Nanobody replacements against a GNAT family N-acetyltransferase

The starting design is a nanobody modelled with its CDR2 and CDR3 loops against a helical stretch of the target, a GNAT family N-acetyltransferase from Alphaproteobacteria. Every structure and outcome here comes from prediction, and nothing has been measured.

Target: MEETLKTERLVLRQPVITDAARMSQLLTDMDIVRMTCTIPYPYVPLAAEFWIMQHAACRRLGTSYGYAITKDGGEIMGVMDLFTNADGDREVGYWLGRPYWGNGYITEAAQAVIEEGFRTFDIDYIDAGYFYDNPASGRVLEKLGFERKDMGSNLYSVARGERAAGIELRLPRPATIKPIITEGQDARQAASTA

Starting design: EVQLVESGGGLVQPGGSLRLSCAASDYTLSDYGGGWYRQAPGKGREFVAAITIDGQTLYADSVKGRFTISRDNSKNTVYLQMNSLRAEDTAVYYCAASQSRSGFFDYWGQGTQVTVSS

In silico complex, binder last:
Amino acid sequence: MEETLKTERLVLRQPVITDAARMSQLLTDMDIVRMTCTIPYPYVPLAAEFWIMQHAACRRLGTSYGYAITKDGGEIMGVMDLFTNADGDREVGYWLGRPYWGNGYITEAAQAVIEEGFRTFDIDYIDAGYFYDNPASGRVLEKLGFERKDMGSNLYSVARGERAAGIELRLPRPATIKPIITEGQDARQAASTA
Amino acid sequence: EVQLVESGGGLVQPGGSLRLSCAASDYTLSDYGGGWYRQAPGKGREFVAAITIDGQTLYADSVKGRFTISRDNSKNTVYLQMNSLRAEDTAVYYCAASQSRSGFFDYWGQGTQVTVSS
């Protein structure tokens, strides 16, 4: 995977240690954190520093390819990650800070990472998931062409401290990777279950 | 499913030392990051130390120079060496493991009590 991806409006770059404070600040928002499986609440700066260090190691090992979402390579707005799930399949996970909602940024970022993922890896599909009470993430994934794998699942959320109804989806490798026309997104577009 | 079991807690005098162990099952520690958190009565969980999959370490300021996190991949175990213990180190210590994508701790042990008192 390329270290930097550019879209019409975004620069997807490698996370750096100086991102940690802004990540912690954006992830004080429970409406974001509760929509993920693995992000704890509260998310302190040391947890973000560890994530950044661990991600760099995981990237070198080829098990995760996370990007800081930015407009110009500067201030982090969120994260887009292509990771290896428990089944050994490639999966997307993401979150976006609340000030940046409603602009289609997650759809735009996800399209770039998914296209790069299919170019880089000889894989037949990419997985994703969202909690049932996060319909904005469902709309993002539908726009990207993801299809439901089954009727539903019961996913654990660290921030909630409980299992909640989730939806697991799969995007088959397209014959061609087509750009998705980005429009304003629902203001509730916060995160995936990944 | 990953299971983590802490051991090595106990009662110790101020200035003493303890070594905590975290044994893992159903996964290889060399494929995961490791960490230690603690929780004192009436407080939230506090980050103590972490080690990345490639051996980089991170410590809370309150424990730097006194605590050392390490890993023995041949024993599938993460350790926390705690030296120069103080009363404020009294807590339940939790081992955690981070799966590949996140650096977020996905798996947690049940905890082991450390009590520092004279």
């Amino acid at each position: 995977m390329e270290e930097t991806l550019k879209t019409e409006r975004l620069v997807l770059r490698q996370p750096v240690i100086t991102d940690a404070a802004r990540m912690s600040q954006l992830l004080t928002d429970m409406d974001i954190v509760r929509m993920t499986c693995t992000i704890p609440y509260p998310y302190v700066p040391l947890a973000a520093e560890f994530w950044i260090m661990q991600h760099a190691a995981c990237r070198r090992l080829g098990t995760s390819y996370g990007y800081a979402i930015t407009k110009d390579g500067g201030e982090i707005m969120g994260v887009m990650d292509l990771f290896t799930n428990a089944d050994g399949d490639r999966e997307v996970g993401y979150w976006l800070g609340r000030p940046y909602w409603g602009n289609g940024y997650i759809t735009e970022a996800a399209q770039a990472v998914i296209e790069e993922g299919f170019r880089t890896f000889d894989i037949d599909y990419i997985d994703a998931g969202y909690f049932y009470d996060n319909p904005a993430s469902g709309r993002v994934l539908e726009k990207l062409g993801f299809e439901r794998k089954d009727m539903g699942s019961n996913l654990y959320s660290v921030a909630r401290g409980e299992r909640a109804a989730g939806i697991e989806l799969r995007l088959p490798r397209p014959a061609t990777i087509k750009p998705i026309i980005t429009e304003g997104q629902d203001a509730r577009q916060a995160a995936s279950t990944a | 499913e990953v299971q983590l079991v802490e051991s090595g807690g106990g009662l110790v005098q101020p200035g003493g030392s303890l070594r905590l162990s975290c044994a893992a099952s159903d996964y290889t520690l060399s494929d995961y990051g490791g960490g230690w958190y603690r929780q004192a009565p009436g407080k939230g969980r506090e980050f103590v130390a972490a080690i990345t999959i490639d051996g980089q370490t991170l410590y809370a300021d309150s424990v730097k120079g006194r605590f050392t996190i390490s890993r023995d991949n041949s024993k599938n175990t993460v350790y926390l060496q705690m030296n120069s213990l103080r009363a404020e180190d009294t807590a339940v210590y939790y081992c955690a493991a981070s799966q590949s994508r996140s650096g977020f701790f996905d798996y947690w042990g049940q905890g082991t009590q450390v009590t520092v008192s004279s």

Numbering runs sequentially along each chain, not by an antibody scheme. The binder's Ala50, Thr52, Leu58, Ser98 and Phe105 gather around target Phe50, and its framework Phe47 rests on target Leu46. Farther along the helix, binder Ile53 hydrogen-bonds through the backbone to target Gln54, and binder Asp54 forms a salt bridge with target Arg60. Binder Phe104 reaches the target's Ile39, Tyr43 and Trp51.

Every replacement is made in the binder's running best, initially the starting design.

1. What does Thr52Leu do in CDR2? Result: Predicted affinity falls. Leucine meets target Phe50 and Met53 as threonine does, while binder Arg101 loses target Phe83. The longer side chain finds no new partner, and threonine's size or hydroxyl may suit this spot better.

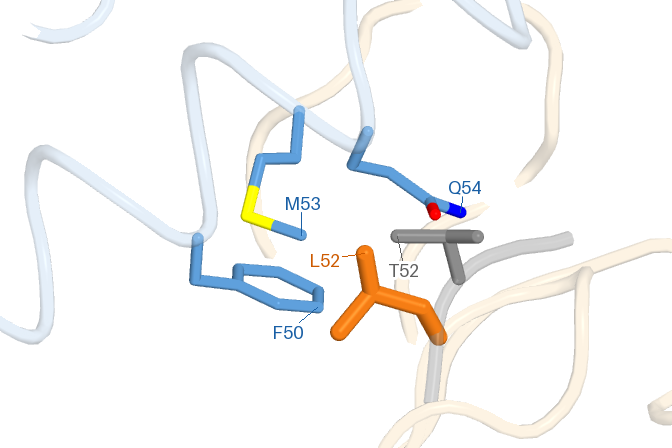
Thr52Leu beside target Phe50, Met53 and Gln54, with the old side chain gray, the new one orange and target residues blue. Only one of the repeated predictions is pictured each time, with dashes for its possible hydrogen bonds; the discussion ignores those that don't recur across predictions.

2. How does a mutant fare with Gln56Arg in CDR2 and Gln99Ser and Gly103Tyr in CDR3? Result: It scores far above the start and becomes the running best. The pose shifts. Where glycine only grazes the helix, Tyr103 nestles among target Ile39, Tyr43, Trp51 and Trp95, with a backbone hydrogen bond to Tyr43 and another hydrogen bond to Trp95. Arg56 keeps target Met53 but lies near the like-charged target Arg60, and position 99 remains marginal. Filling an aromatic pocket plausibly helps, though no replacement is isolated here.

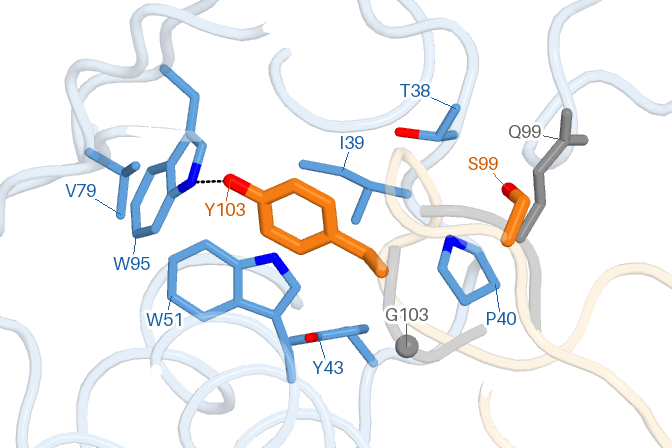
Gly103Tyr and Gln99Ser with target Ile39, Tyr43, Trp51 and Trp95, the old binder laid onto the new pose.

3. What follows from Ser100Ala in CDR3? Result: Predicted affinity is about level. Like serine, alanine only brushes target Cys58, so the hydroxyl seems dispensable. Binder Ser98 loses its backbone hydrogen bond to target Gln54 at no evident cost.

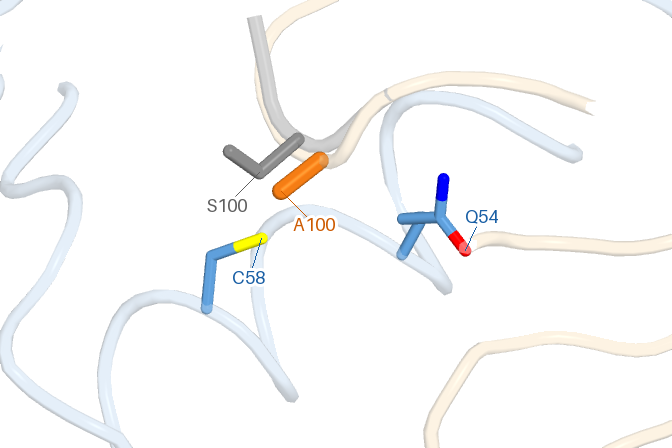
Ser100Ala near target Gln54 and Cys58.

4. How does Ser100Arg compare? Result: The mutant ranks about the same as the running best, which keeps serine. Arginine lies more fully against target Cys58 and reaches Thr63, but added contact at this apparently tolerant position brings no clear gain.

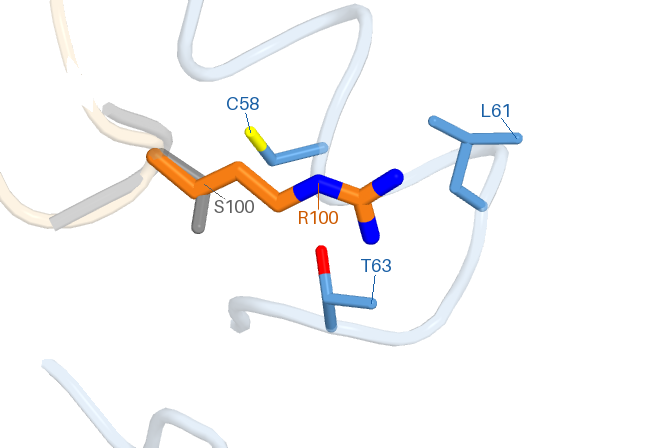
Ser100Arg with target Cys58, Leu61 and Thr63.

5. What happens when Ile53Asn in CDR2 joins Ser100Ala and Arg101Ile in CDR3? Result: Predicted affinity falls sharply. Asn53 keeps the backbone hydrogen bond to target Gln54 but loses isoleucine's packing there. Ile101 stays against target Phe83 but lacks arginine's backbone hydrogen bond to target Thr38. Ala100 sits against target Cys58 and is neutral alone, so suspicion falls on the other two.

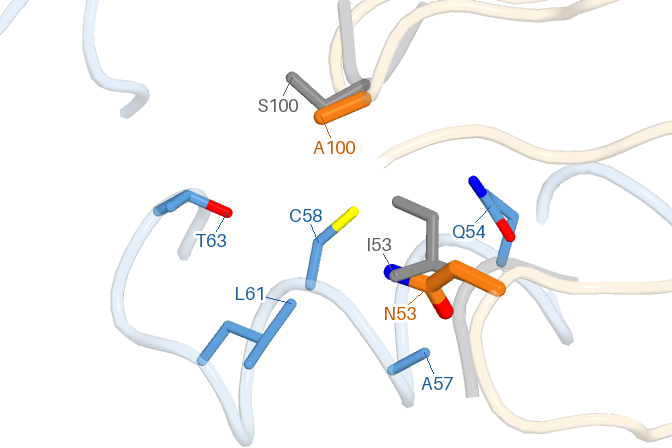
Ile53Asn and Ser100Ala with target Gln54, Ala57, Cys58 and Leu61.

6. What is the effect of Tyr32Phe in CDR1, Asp54Ser in CDR2 and Phe105Ala in CDR3? Result: The mutant ranks far worse, and its placement is too uncertain to read new contacts. Tyr32 only skims target Gln54, whereas Asp54 supplies the salt bridge to target Arg60 and Phe105 leans on target Phe50. Removing either the charge or the ring could be costly.

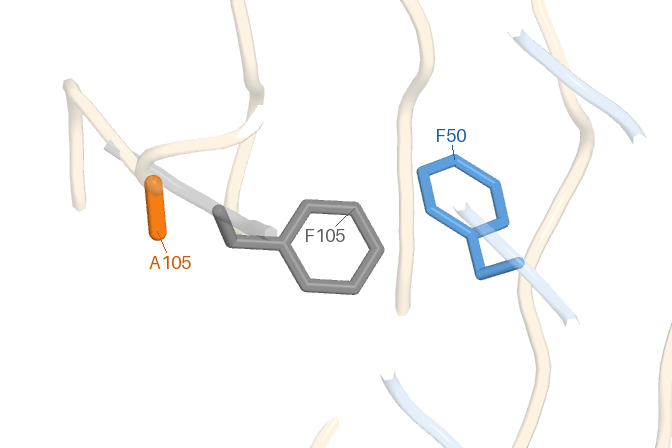
Phe105Ala near target Phe50, the mutant laid onto the earlier design's pose.

7. How does Tyr103Leu perform in CDR3? Result: It is expected to be a weaker binder. Leucine touches target Trp51 and Asp81, with a backbone hydrogen bond to Trp51, but gives up target Ile39, Tyr43 and Trp95. A shorter, branched side chain seems unable to span the pocket.

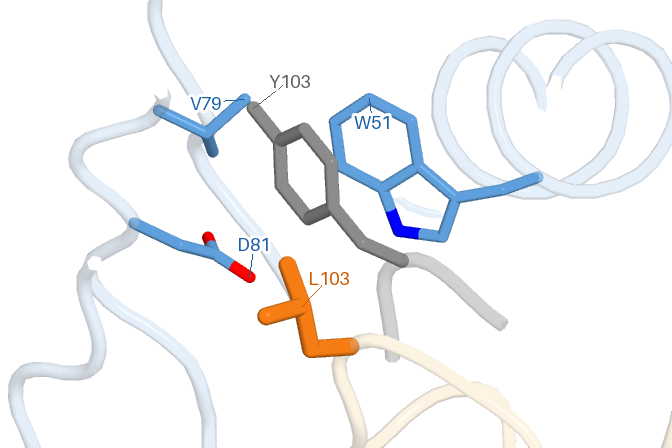
Tyr103Leu with target Trp51, Val79 and Asp81, the old binder laid onto the new pose.

8. Where does Arg56Phe in CDR2 rank? Result: It scores below the running best. Phenylalanine keeps the contact with target Met53 and removes the positive charge near target Arg60, while binder Phe104 slips off target Phe50. Relieving the apparent repulsion does not help, and the contacts do not clearly explain why.

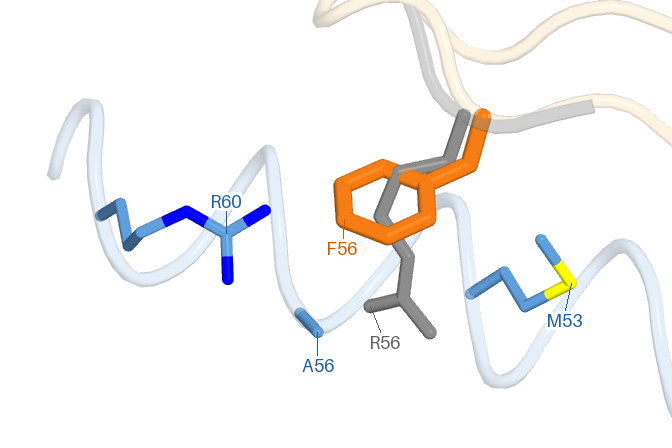
Arg56Phe with target Met53, Ala56 and Arg60.

9. What comes of Gly33Leu in CDR1 with Tyr103Val and Phe104Val in CDR3? Result: Predicted affinity falls steeply, and no reliable binding arrangement emerges. Valines probably cannot replace Tyr103 in its pocket or Phe104 against target Pro40, Ala47 and Phe50. Leucine also adds bulk where glycine skirts target Phe50 and Gln54, so the cause cannot be singled out.

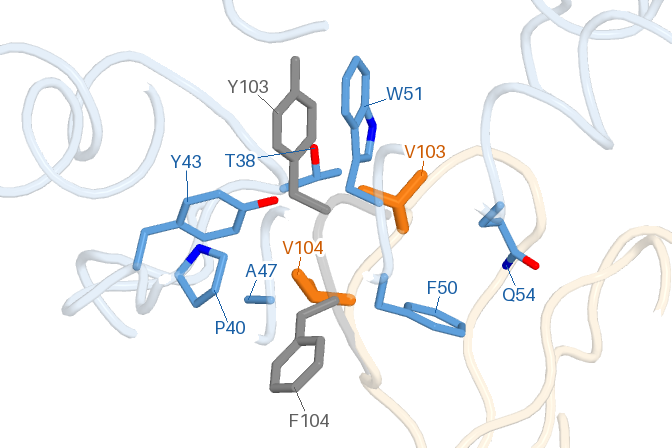
Tyr103Val and Phe104Val with target Pro40, Tyr43, Phe50 and Trp51, the mutant laid onto the earlier design's pose.

10. How do Ile51Thr and Ile53Val in CDR2 fare with Tyr103Phe in CDR3? Result: The mutant ranks worse. Position 51 stays peripheral, and Val53 keeps target Gln54 while adding Ala57 and Leu61. Phe103 retains the pocket and adds target Val79, but lacks the hydroxyl and the hydrogen bond to target Trp95. That missing bond is a plausible but unisolated cause.

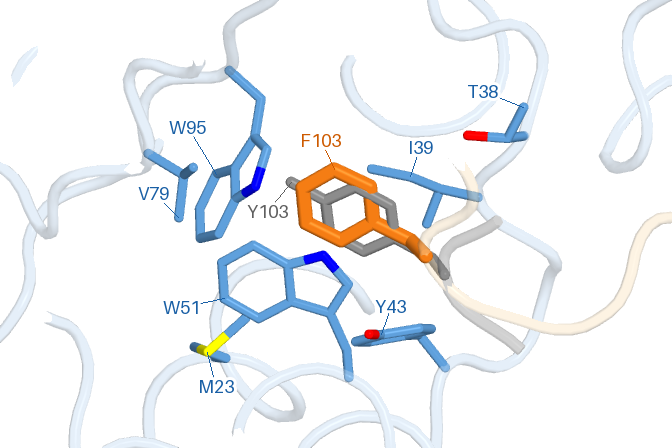
Tyr103Phe among target Ile39, Tyr43, Trp51, Val79 and Trp95.

11. What does Ile53Gln do in CDR2? Result: The mutant is expected to be a much weaker binder and cannot be placed reliably. Isoleucine sits against target Gln54, near the nonpolar Ala57 and Leu61. Together with the asparagine mutant, this suggests that a polar amide suits the site poorly.

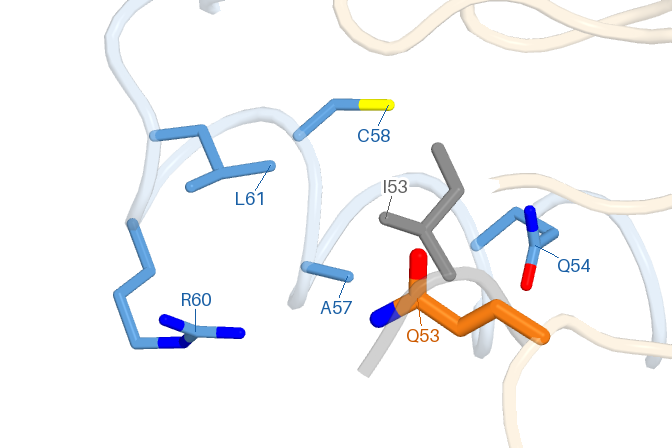
Ile53Gln near target Gln54, Ala57 and Leu61.

12. How does Tyr103Met compare in CDR3? Result: It scores below the running best. Methionine keeps target Ile39, Tyr43 and Trp51, including the backbone hydrogen bond to Tyr43, but loses Trp95 entirely. Every mutant that replaces Tyr103 ranks worse, which suggests that both ring and hydroxyl are useful.

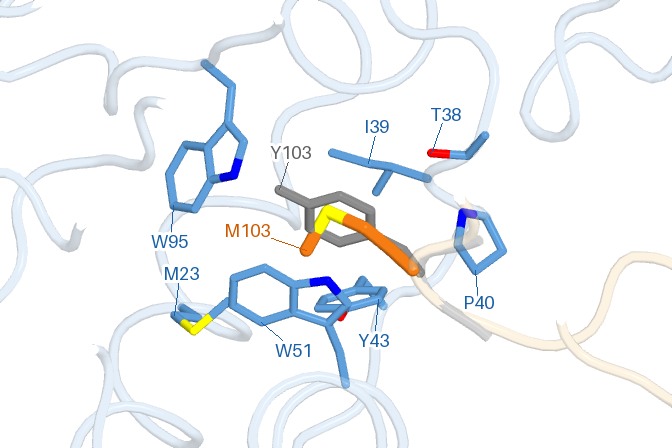
Tyr103Met with target Ile39, Tyr43, Trp51 and Trp95.

13. What is the effect of Gly34Leu in CDR1? Result: Predicted affinity rises, and Leu34 is carried forward. Glycine has no lasting target contact, and leucine only grazes target Phe50, yet CDR3 changes its contacts. Binder Ser100 meets target Cys58, Ser102 meets target Thr38, and Tyr103 gains a backbone hydrogen bond to that threonine. Meanwhile binder Ser98 loses target Phe50 and Gln54, and Phe104 loses target Ala47. Leucine may act indirectly, by supporting the binder's loops.

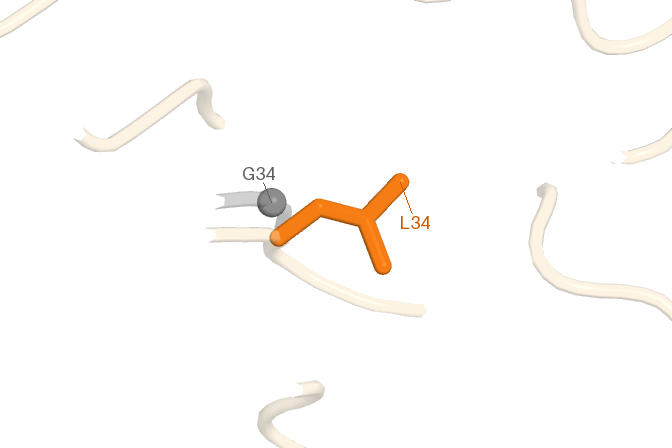
Gly34Leu, with no target residue close enough to be drawn.

14. How does Thr52Val perform in CDR2? Result: The mutant ranks worse. Valine matches threonine's shape and its contacts with target Phe50, Met53 and Gln54, and binder Ser98 even regains target Phe50. The contacts offer no explanation, but both valine and leucine lack the hydroxyl, which may matter here.

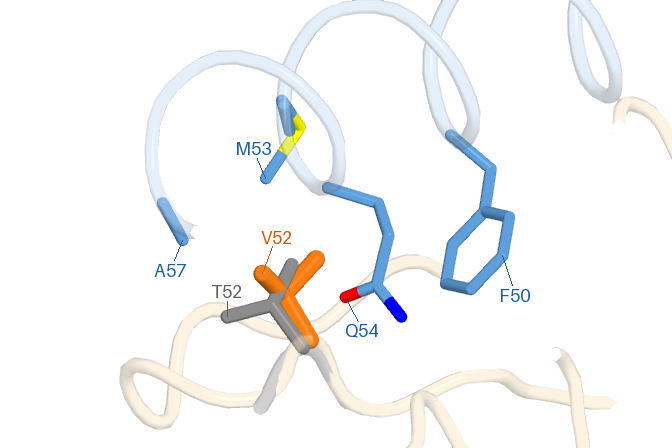
Thr52Val with target Phe50, Met53 and Gln54.

15. What follows from Leu34Pro in CDR1? Result: The mutant scores far below the running best. Leucine's slight touch on target Phe50 disappears, and binder Ser102 loses target Thr38. These small changes hardly explain the drop; proline, rigid and lacking a backbone NH, may distort the binder.

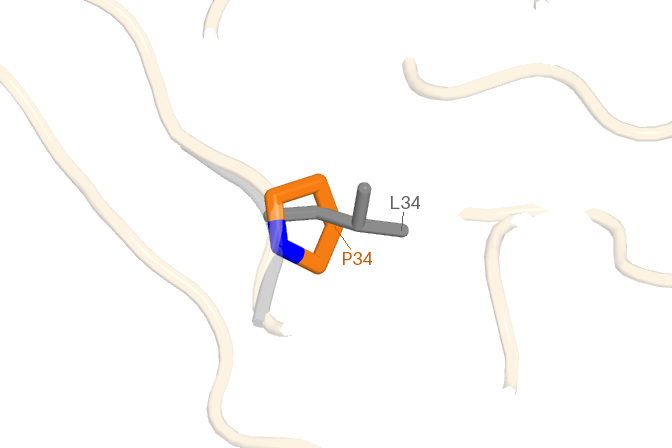
Leu34Pro, with no target residue near enough to show.

16. What happens when Thr52Val in CDR2 is combined with Phe104Glu and Phe105Leu in CDR3? Result: Predicted affinity falls. The pose shifts, though Val52 keeps threonine's contacts. Glu104 leaves target Pro40 without finding a steady partner, Leu105 trades target Phe50 for Ala86, and binder Tyr103 loses target Thr38 and Ile39. A charge seems ill suited to the nonpolar patch, but Thr52Val is unfavorable alone, so the cost of losing the rings is unclear.

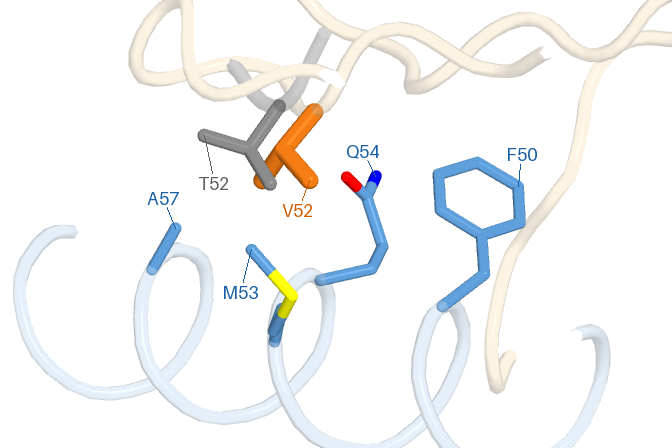
Thr52Val beside target Phe50, Met53, Gln54 and Ala57.

17. Where does Ser98Gln in CDR3 rank? Result: It is expected to be a stronger binder and becomes the running best. Serine hardly reaches target Gln54, whereas Gln98 restores the backbone hydrogen bond to it and lies against target Phe50. Binder Phe104 also regains target Ala47. The longer side chain appears to recover contacts lost when Leu34 enters.

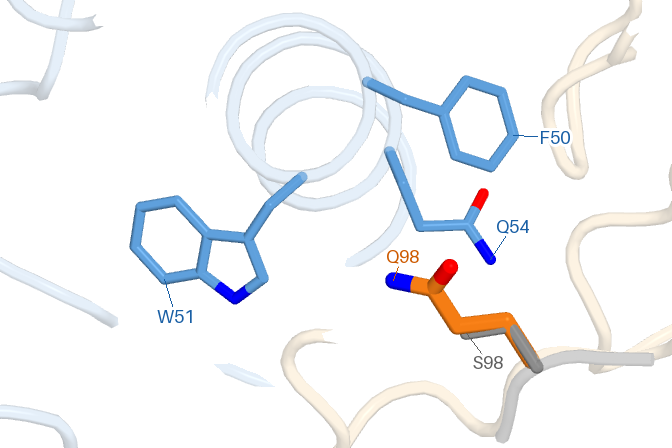
Ser98Gln with target Phe50, Trp51 and Gln54.

This last mutant is the overall best, carrying Gly34Leu, Gln56Arg, Ser98Gln, Gln99Ser and Gly103Tyr. It ranks far better than the start, and its interface is predicted with confidence.

Final design: EVQLVESGGGLVQPGGSLRLSCAASDYTLSDYGLGWYRQAPGKGREFVAAITIDGRTLYADSVKGRFTISRDNSKNTVYLQMNSLRAEDTAVYYCAAQSSRSYFFDYWGQGTQVTVSS

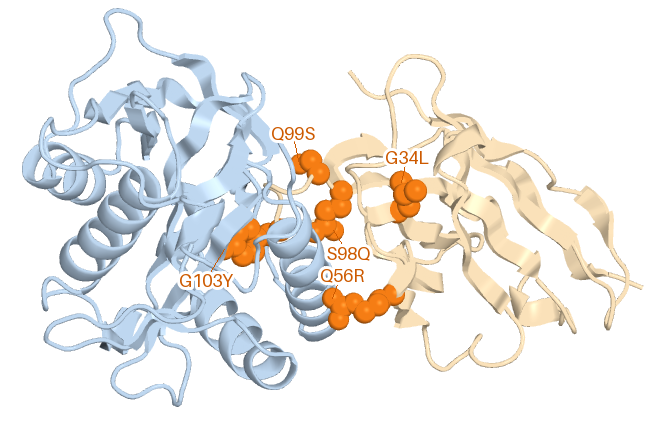
The whole final complex, with the target pale blue, the binder pale orange and the side chains that differ from the start as orange spheres.

The predictions favor a binder that covers the target helix around Phe50, Met53 and Gln54 and fills the neighboring pocket of Ile39, Tyr43, Trp51 and Trp95. On the binder, that means tyrosine at 103 for packing and hydrogen bonding, threonine at 52, nonpolar isoleucine at 53, glutamine at 98 and leucine at 34 as a likely support. Arginine is preferred to phenylalanine at 56, while position 100 accepts small or long side chains. Binder Asp54, Phe104 and Phe105 look worth keeping for their salt bridge and aromatic packing, although they are replaced only in combinations. The predictions disfavor leucine or valine at 52, amides at 53, proline at 34 and smaller, hydroxyl-free side chains at 103.